Client: The target is quinol monooxygenase: MATIVSATWIAIEGHEGTVAESLQSLVEATHAEPGNLVYEVYVDDAEPRVFRIFEKYVDDDAFQAHIDSPHFSEYGTLGAIPHLEGRERRTFRAL

The starting antibody Fv, numbered sequentially along each chain, is: VH: EVQLVESGGGLVQPGRSLRLSCAASGFTFSENPMHWVRQAPGKGLEWVSGIGASGKRIDYADSVKGRFTISRDNAKNSLYLQMNSLRAEDTALYYCAKLSFEKGPSLSITFYWGQGTLVTVSS VL: DIQMTQSPSSLSASVGDRVTITCRASQSIDNDLNWFQHKPGKAPKLLIYGASSLQSGVPSRFSGSGSGTDFTLTISSLQPEDFATYYCQQDFNFLRWTFGQGTKLEIK

This is the structural model for those sequences.
């Protein structure tokens, strides 16, 4: 039913600030999506290049709408992704 | 102009070691993750190892883990592959490679490859 | 590890034929799937990036489709210079790449 996502983005050393700025904009825009329930980004205290992203959507279609959104294109695809050297993503379902 | 030039290949006996180098130019090497890819005779492309821009993040294919070590020297714009305990199945053309992003209305991707250096492991 | 299973391993076709090559990922990689052409003695040549985006300078007879786990490369009208081996490759997590085992295309 709900689509739960845990993602890790790892910035190229020295690109942490660019990734963080893009993620801040992405958080703001994602919260406006009707199908987004949670979108929270944290930076690792010991490793400022590591960003953890916790996401929850009403269903798989809402998650796909997030990925297809203009703000994901602007802040995710164009803003952050060229500055990464690591990415992991896992999906979950609620018990 | 991006250039990647591999060197250090040759004929070596099983169980011996060899060190490959890749000289990089035409881009900011220290901001770019780098990769080794190989192709054995009559076989497909096989990713061997990748290394993050600062050298802190490293990963290996299972087939070489524990025997090969990737490293980089950002002051010399050089990528290395130390190959220990070589086996006949390590015989291949070894490429140095990188992924590049180019921005425009949408994000585009380019790959750069060296010409490869041949490693032959044979008694 | 994300595994890439490519099909078929080889095929023969005539000039002018439409050919398709498929690639399956062991888990979703969104559209982070690239297609390469590789000829002996040369570096691999990128044809399609992001599952469906045609690389600059690549003929429009090449096209890619798919997302998630199932991807297809299509050559709409085969030409003599298209004799090569074709690979799919994923770069979803950037530091680790995975290639399919390749498809050898032979022109009759």
């Amino acid at each position: 039913m709900a689509t739960i996502v845990s993602a890790t983005w790892i910035a190229i050393e020295g690109h942490e600030g660019t990734v963080a700025e893009s993620l801040q904009s992405l958080v703001e825009a994602t919260h406006a999506e009707p199908g987004n329930l949670v979108y929270e980004v944290y930076v690792d205290d010991a490793e400022p290049r590591v960003f953890r992203i916790f996401e929850k959507y009403v269903d798989d279609d809402a998650f796909q709408a997030h990925i297809d959104s203009p703000h994901f294109s602007e802040y995710g695809t164009l803003g952050a992704i060229p500055h990464l050297e690591g990415r992991e993503r896992r999906t979950f379902r609620a018990l | 102009e991006v250039q990647l030039v591999e060197s250090g290949g040759g004929l070596v006996q099983p169980g011996r070691s060899l060190r490959l180098s890749c000289a990089a130019s035409g881009f900011t090497f220290s901001e770019n993750p780098m990769h080794w890819v190989r192709q054995a005779p009559g076989k497909g492309l096989e990713w061997v190892s990748g290394i993050g821009a600062s050298g802190k993040r490293i990963d290996y294919a299972d087939s070489v883990k524990g025997r090969f070590t990737i490293s980089r020297d950002n002051a010399k714009n050089s990528l290395y592959l130390q190959m220990n305990s070589l086996r006949a199945e390590d015989t291949a053309l070894y490429y140095c490679a990188k992924l590049s992003f180019e921005k425009g209305p949408s994000l585009s991707i380019t790959f750069y490859w060296g010409q490869g250096t041949l490693v032959t492991v044979s008694s | 590890d994300i595994q890439m299973t490519q099909s078929p391993s080889s095929l023969s076709a005539s000039v002018g034929d439409r050919v398709t090559i498929t690639c399956r990922a062991s888990q979703s990689i969104d559209n982070d799937l690239n297609w390469f052409q590789h000829k002996p003695g040369k570096a691999p040549k990128l044809l399609i990036y992001g599952a469906s985006s045609l690389q600059s300078g690549v003929p429009s007879r090449f096209s890619g489709s798919g997302s998630g786990t199932d991807f297809t490369l299509t050559i709409s009208s085969l030409q003599p210079e298209d004799f090569a081996t074709y690979y799919c490759q994923q770069d979803f997590n950037f530091l680790r790449w995975t290639f399919g085992q390749g498809t050898k295309l032979e022109i009759k």

Consultant: Every structure and binding effect here is computed rather than measured.

Client: How does the heavy-chain F101I variant bind compared with the starting sequence?

Consultant: Phe101, in CDR-H3, rests against target Ile81 and Pro82. The variant is predicted to bind more weakly. Isoleucine keeps only Pro82, which heavy-chain Leu107 loses, so its branched shape probably fits this patch poorly.

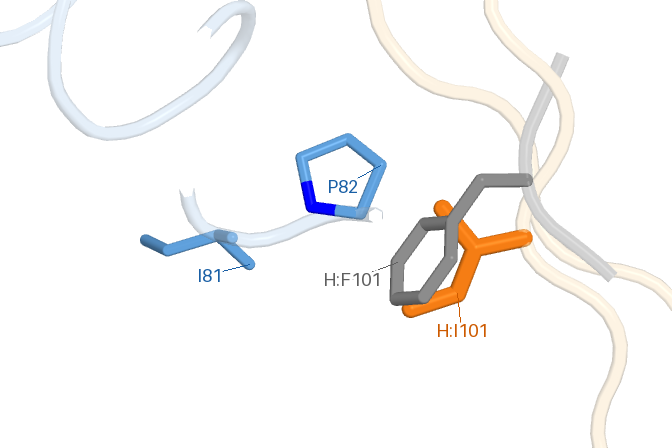
Heavy-chain F101I, old side chain gray and new orange, with target Ile81 and Pro82 in blue. In every panel, a dashed line is a polar contact in that particular model; only those that persist from model to model count as bonds in the text.

Client: Is heavy-chain F101I + light-chain S28N stronger or weaker than the parent sequence?

Consultant: Phe101 contacts target Ile81 and Pro82, while Ser28 grazes Arg89. Weaker, by prediction. The same packing is lost, and Asn28 merely brushes target Gln64 and Arg89, apparently too little to compensate.

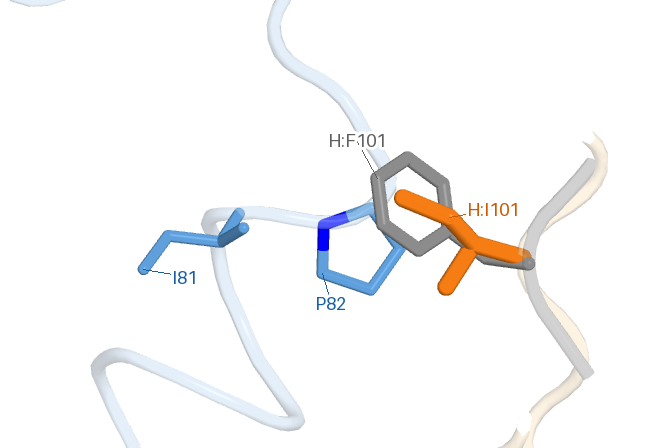
Heavy-chain F101I beside target Ile81 and Pro82.

Client: What impact does light-chain D32E + N93Q have?

Consultant: Asp32, in CDR-L1, forms a salt bridge with target Arg87; Asn93, in CDR-L3, skims Glu85 through Arg87. The predicted impact is strongly negative. No reliable pose emerges. Longer side chains may crowd the target strand, but neither mutation is isolated.

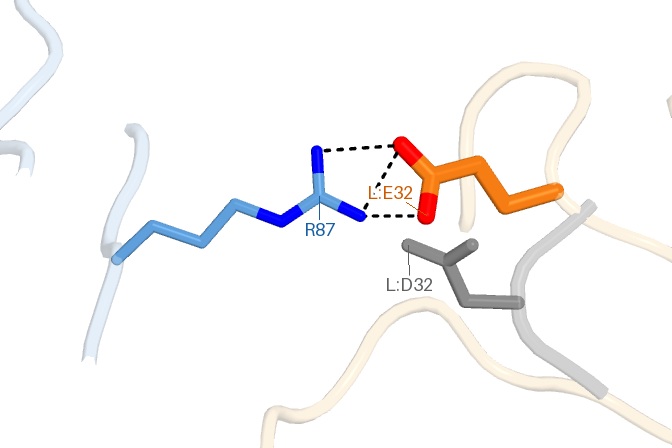
Light-chain D32E beside target Arg87.

Client: Does heavy-chain L107I + light-chain F92W change the complex's stability?

Consultant: Leu107 touches target Thr77, Leu78 and Pro82; Phe92 lies against Arg87 and Arg89, its backbone hydrogen-bonding to Arg87. The modelled association becomes less stable. Trp92 preserves those contacts, but Ile107 retains only Leu78. Hydrogen bonds to target Glu13 and Leu78 also disappear, and these losses probably outweigh a new one to Glu85.

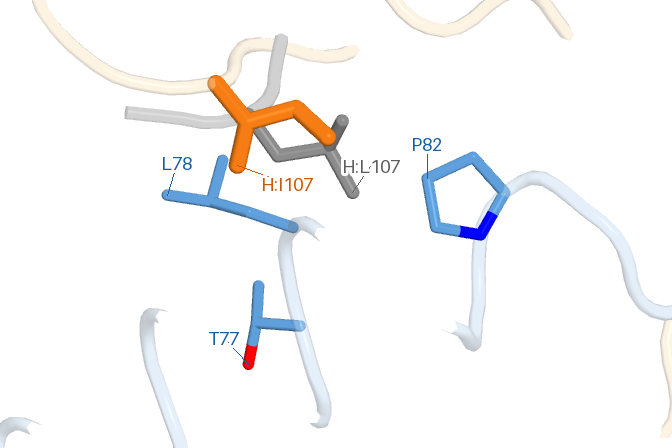
Heavy-chain L107I with target Thr77, Leu78 and Pro82.

Client: What does heavy-chain P33S + L107H do to affinity?

Consultant: Pro33, in CDR-H1, meets target Glu85, and Leu107 covers Thr77, Leu78 and Pro82. Predicted affinity falls sharply, with no dependable pose. Losing proline's rigidity or putting polar histidine on a greasy patch could each be responsible.

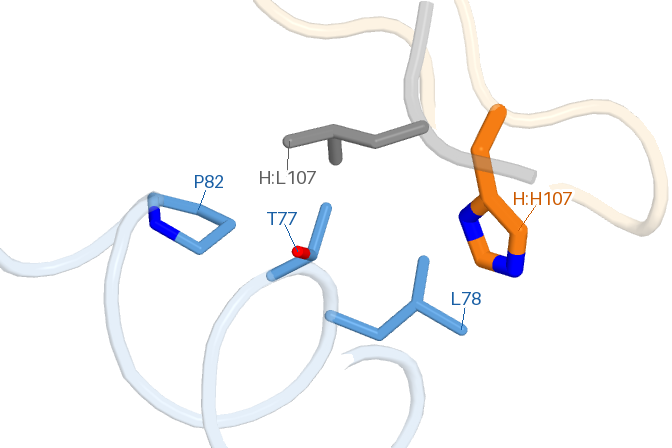
Heavy-chain L107H overlaid on the parent pose, with target Thr77, Leu78 and Pro82.

Client: How do you rate heavy-chain K56S + light-chain F94P?

Consultant: Lys56 grazes target Glu13; Phe94, in CDR-L3, spans Ile81 and Leu84 through Arg87. Beneficial, the predictions say, so this becomes the parent sequence. Ser56 makes no lasting contact, and Pro94 keeps all but Ile81. Light-chain Asp30 gains target Ile67 and a salt bridge to Arg87, though heavy-chain Phe101 loses Ile81 and light-chain Phe92 its hydrogen bond. Proline may stiffen the loop usefully, but either mutation could be contributing.

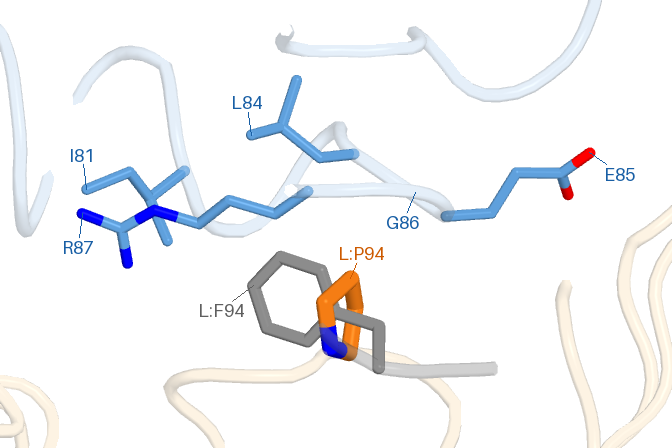
Light-chain F94P with target Ile81 and Leu84 through Arg87.

Client: How does light-chain L95Y compare with this parent sequence?

Consultant: Leu95, in CDR-L3, sits against target Glu85. The variant is expected to bind far more weakly. It cannot be placed reliably, suggesting that tyrosine is too bulky here.

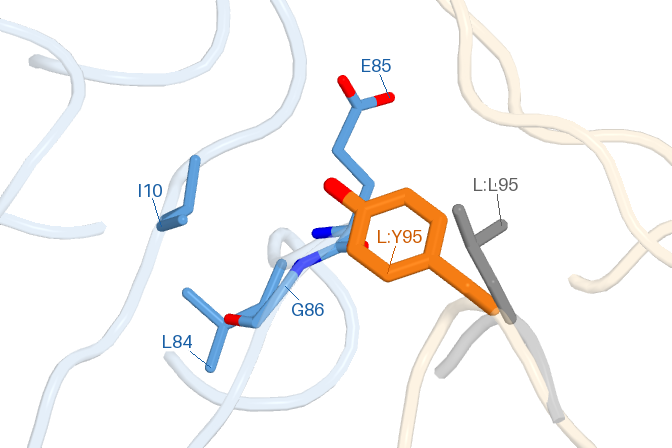
Light-chain L95Y overlaid on the parent pose, with target Ile10 and Leu84 through Gly86.

Client: Is heavy-chain R57Q + light-chain F92G stronger or weaker?

Consultant: Arg57, in CDR-H2, leans on target Glu85 and hydrogen-bonds to its backbone; Phe92 covers Arg87 and Arg89. Much weaker, by prediction, with no trustworthy pose. Removing both a positive charge near glutamate and an aromatic ring probably leaves this strand poorly held.

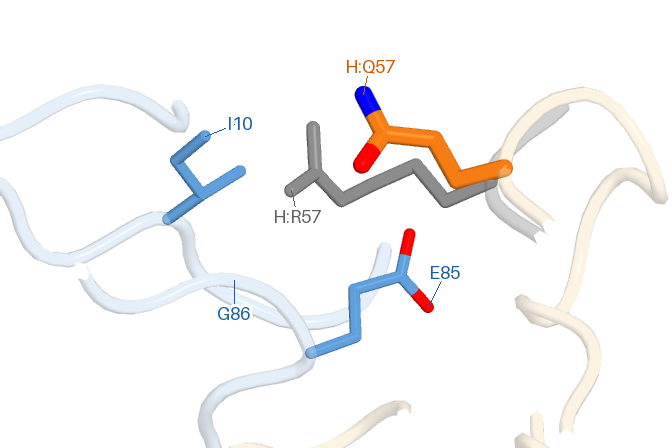
Heavy-chain R57Q overlaid on the parent pose, with target Ile10, Glu85 and Gly86.

Client: What is the impact of heavy-chain G52A + L107V?

Consultant: Gly52, in CDR-H2, just reaches target Glu85, and Leu107 now only brushes Leu78 and Gly79. Negative, as modelled. Ala52 packs against Glu85 and Val107 against Leu78, but heavy-chain Arg57 loses its Glu85 packing and light-chain Pro94 loses Arg87. The new contacts may displace more useful ones.

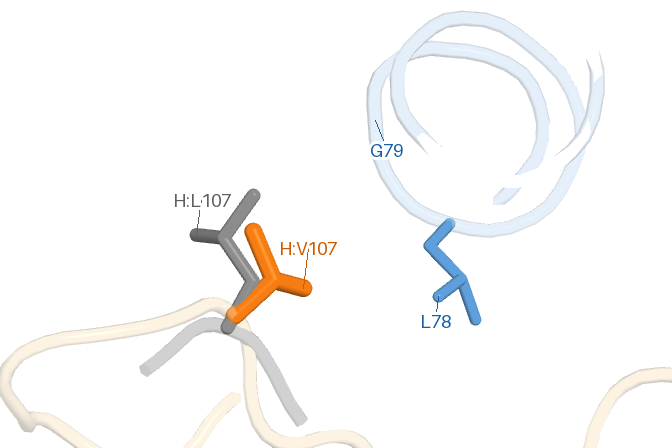
Heavy-chain L107V beside target Leu78 and Gly79.

Client: Does heavy-chain L99F + light-chain F92Q alter the association?

Consultant: Leu99, in CDR-H3, contacts target Pro82, and Phe92 contacts Arg87 and Arg89. The computed association is less stable. Phe99 keeps Pro82, but Gln92 hardly reaches the arginines, and light-chain Pro94 loses Arg87. A flat ring probably suits those arginines better than an amide.

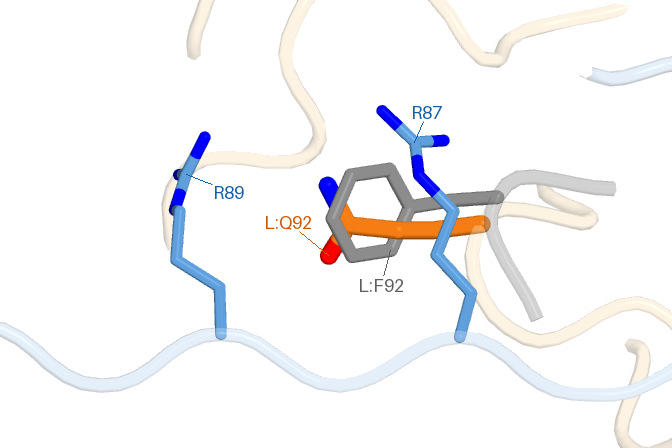
Light-chain F92Q beside target Arg87 and Arg89.

Client: What does light-chain D30V + F92E do to affinity?

Consultant: Asp30 touches target Ile67 and forms salt bridges with Arg87 and Arg89, where Phe92 also rests. Predicted affinity drops greatly. Val30 meets target Phe63, Ile67 and Arg89, and Glu92 pairs with Arg89. One salt bridge seems a poor exchange for two plus aromatic packing.

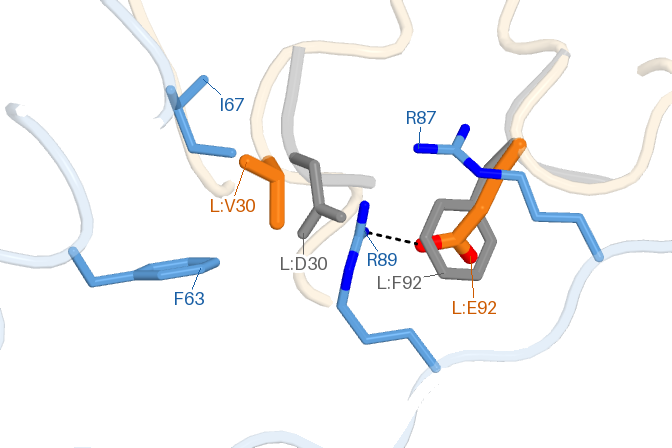
Light-chain D30V + F92E, the parent overlaid on the new pose, with target Phe63, Ile67, Arg87 and Arg89.

Client: How do you rate heavy-chain G52K?

Consultant: Gly52 lightly touches target Glu85. Very harmful, by prediction, leaving no credible pose. Although lysine complements glutamate's charge, there is probably no room for it.

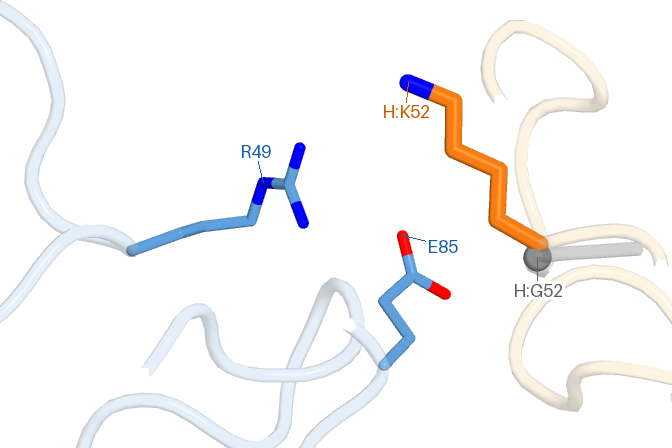
Heavy-chain G52K overlaid on the parent pose, with target Arg49 and Glu85.

Client: How does light-chain D32N compare with the parent sequence?

Consultant: Asp32 forms a salt bridge with target Arg87. The variant is predicted to bind more tightly and becomes the parent sequence. Asn32 only skims target Thr77, Ile81 and Arg87. Light-chain Phe92 regains its backbone bond to Arg87, while Pro94 trades Glu85 through Arg87 for Ile81. With light-chain Asp30 already pairing with Arg87, a second charge may be dispensable.

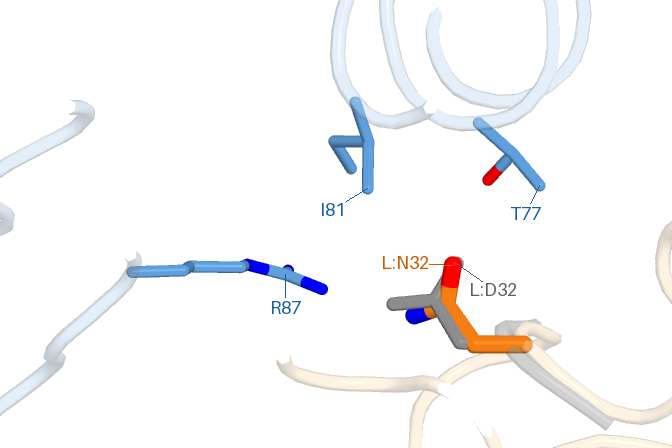
Light-chain D32N with target Thr77, Ile81 and Arg87.

Client: Is heavy-chain E31R + light-chain N31G stronger or weaker?

Consultant: Glu31 hydrogen-bonds through its backbone to target His15; Asn31 touches and hydrogen-bonds to Thr77. Stronger, as modelled, and both mutations join the parent sequence. Arg31 keeps the backbone bond, while Gly31 only grazes Thr77. These contacts don't explain the gain, though arginine might suit nearby target Glu13.

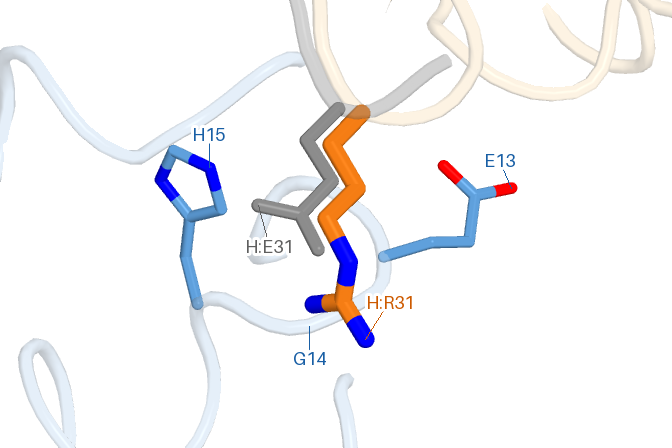
Heavy-chain E31R with target Glu13, Gly14 and His15.

Client: What impact does heavy-chain L99M + F101N have?

Consultant: Both residues rest on target Pro82, Phe101 also on His83. The predicted impact is negligible, so the parent sequence stays. That packing persists, Asn101 hydrogen-bonds to Pro82's backbone, and heavy-chain Leu107 reaches target Glu74, perhaps offsetting the lost ring.

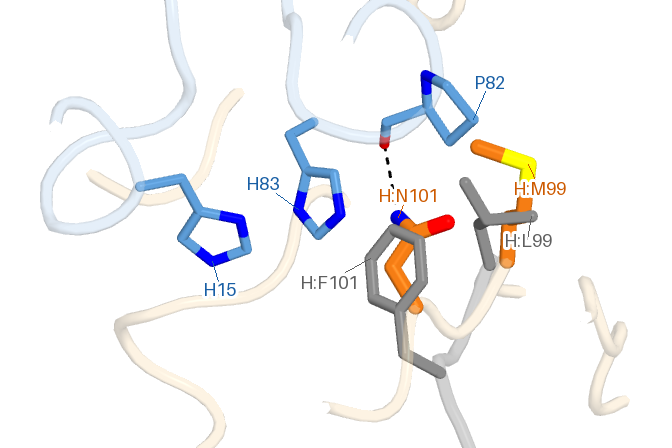
Heavy-chain L99M + F101N with target His15, Pro82 and His83.

Client: Does heavy-chain G52S + light-chain N93R affect the complex's stability?

Consultant: Gly52 brushes target Glu85, and Asn93 brushes Glu85 through Arg87. The modelled association becomes far less stable, with no settled pose. Serine may crowd Glu85, or the new arginine may repel target Arg87.

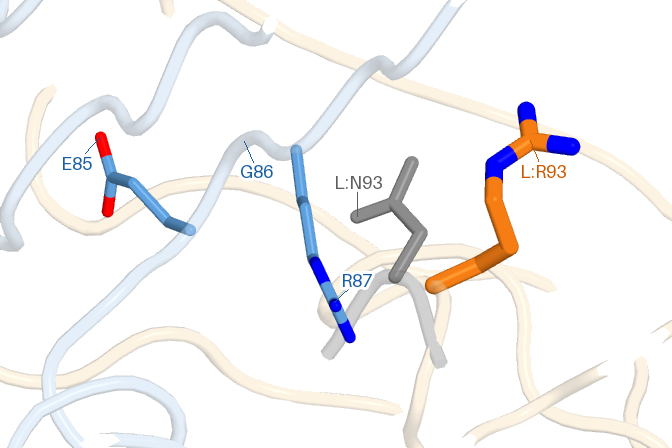
Light-chain N93R overlaid on the parent pose, with target Glu85 through Arg87.

Client: What does heavy-chain R31V do to affinity?

Consultant: Arg31's backbone hydrogen-bonds to target His15. Expected affinity falls steeply, and the pose becomes uncertain. A backbone contact doesn't explain that; branched valine may distort a loop that accommodates long, charged residues.

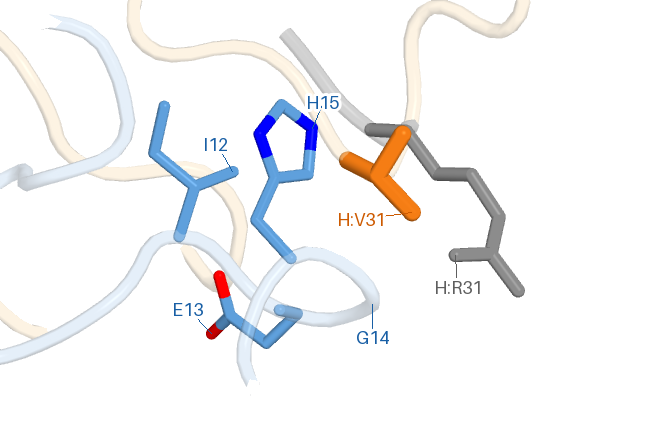
Heavy-chain R31V overlaid on the parent pose, with target Ile12 through His15.

Client: Which design is best overall?

Consultant: The one carrying heavy-chain E31R + K56S and light-chain N31G + D32N + F94P. It is predicted to bind far better than the start, with a confidently modelled interface: VH: EVQLVESGGGLVQPGRSLRLSCAASGFTFSRNPMHWVRQAPGKGLEWVSGIGASGSRIDYADSVKGRFTISRDNAKNSLYLQMNSLRAEDTALYYCAKLSFEKGPSLSITFYWGQGTLVTVSS VL: DIQMTQSPSSLSASVGDRVTITCRASQSIDGNLNWFQHKPGKAPKLLIYGASSLQSGVPSRFSGSGSGTDFTLTISSLQPEDFATYYCQQDFNPLRWTFGQGTKLEIK

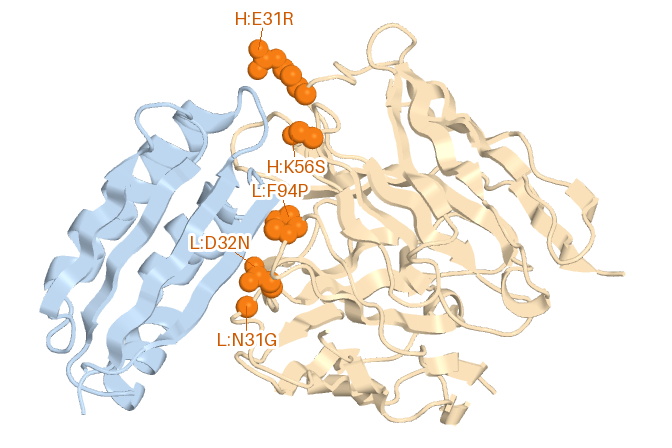
The final complex, target pale blue and binder pale orange, with mutated side chains as orange spheres.

Client: What does this target want from a binder?

Consultant: The predictions favor holding the target's Glu85 to Arg89 stretch with both chains. Its arginines suit acidic light-chain Asp30 and aromatic Phe92, while Glu85 takes heavy-chain Arg57, the heavy-chain Ala53 backbone and light-chain Leu95. Target Pro82 suits hydrophobic heavy-chain Leu99, Phe101 and Ile109, although methionine at 99 with asparagine at 101 does about as well. Compact light-chain Pro94 covers target Ile81 and Leu84, and heavy-chain Ser54 and Arg31 hydrogen-bond to target Glu13 and His15.

They also favor neutral asparagine at light-chain 32 and glycine at heavy-chain 52. They disfavor tyrosine at light-chain 95 and, in the heavy chain, valine at 31, lysine at 52 and isoleucine at 101. Replacing heavy-chain Leu107 or lengthening light-chain Asn93 looks unfavorable too, though that evidence comes only from paired mutations.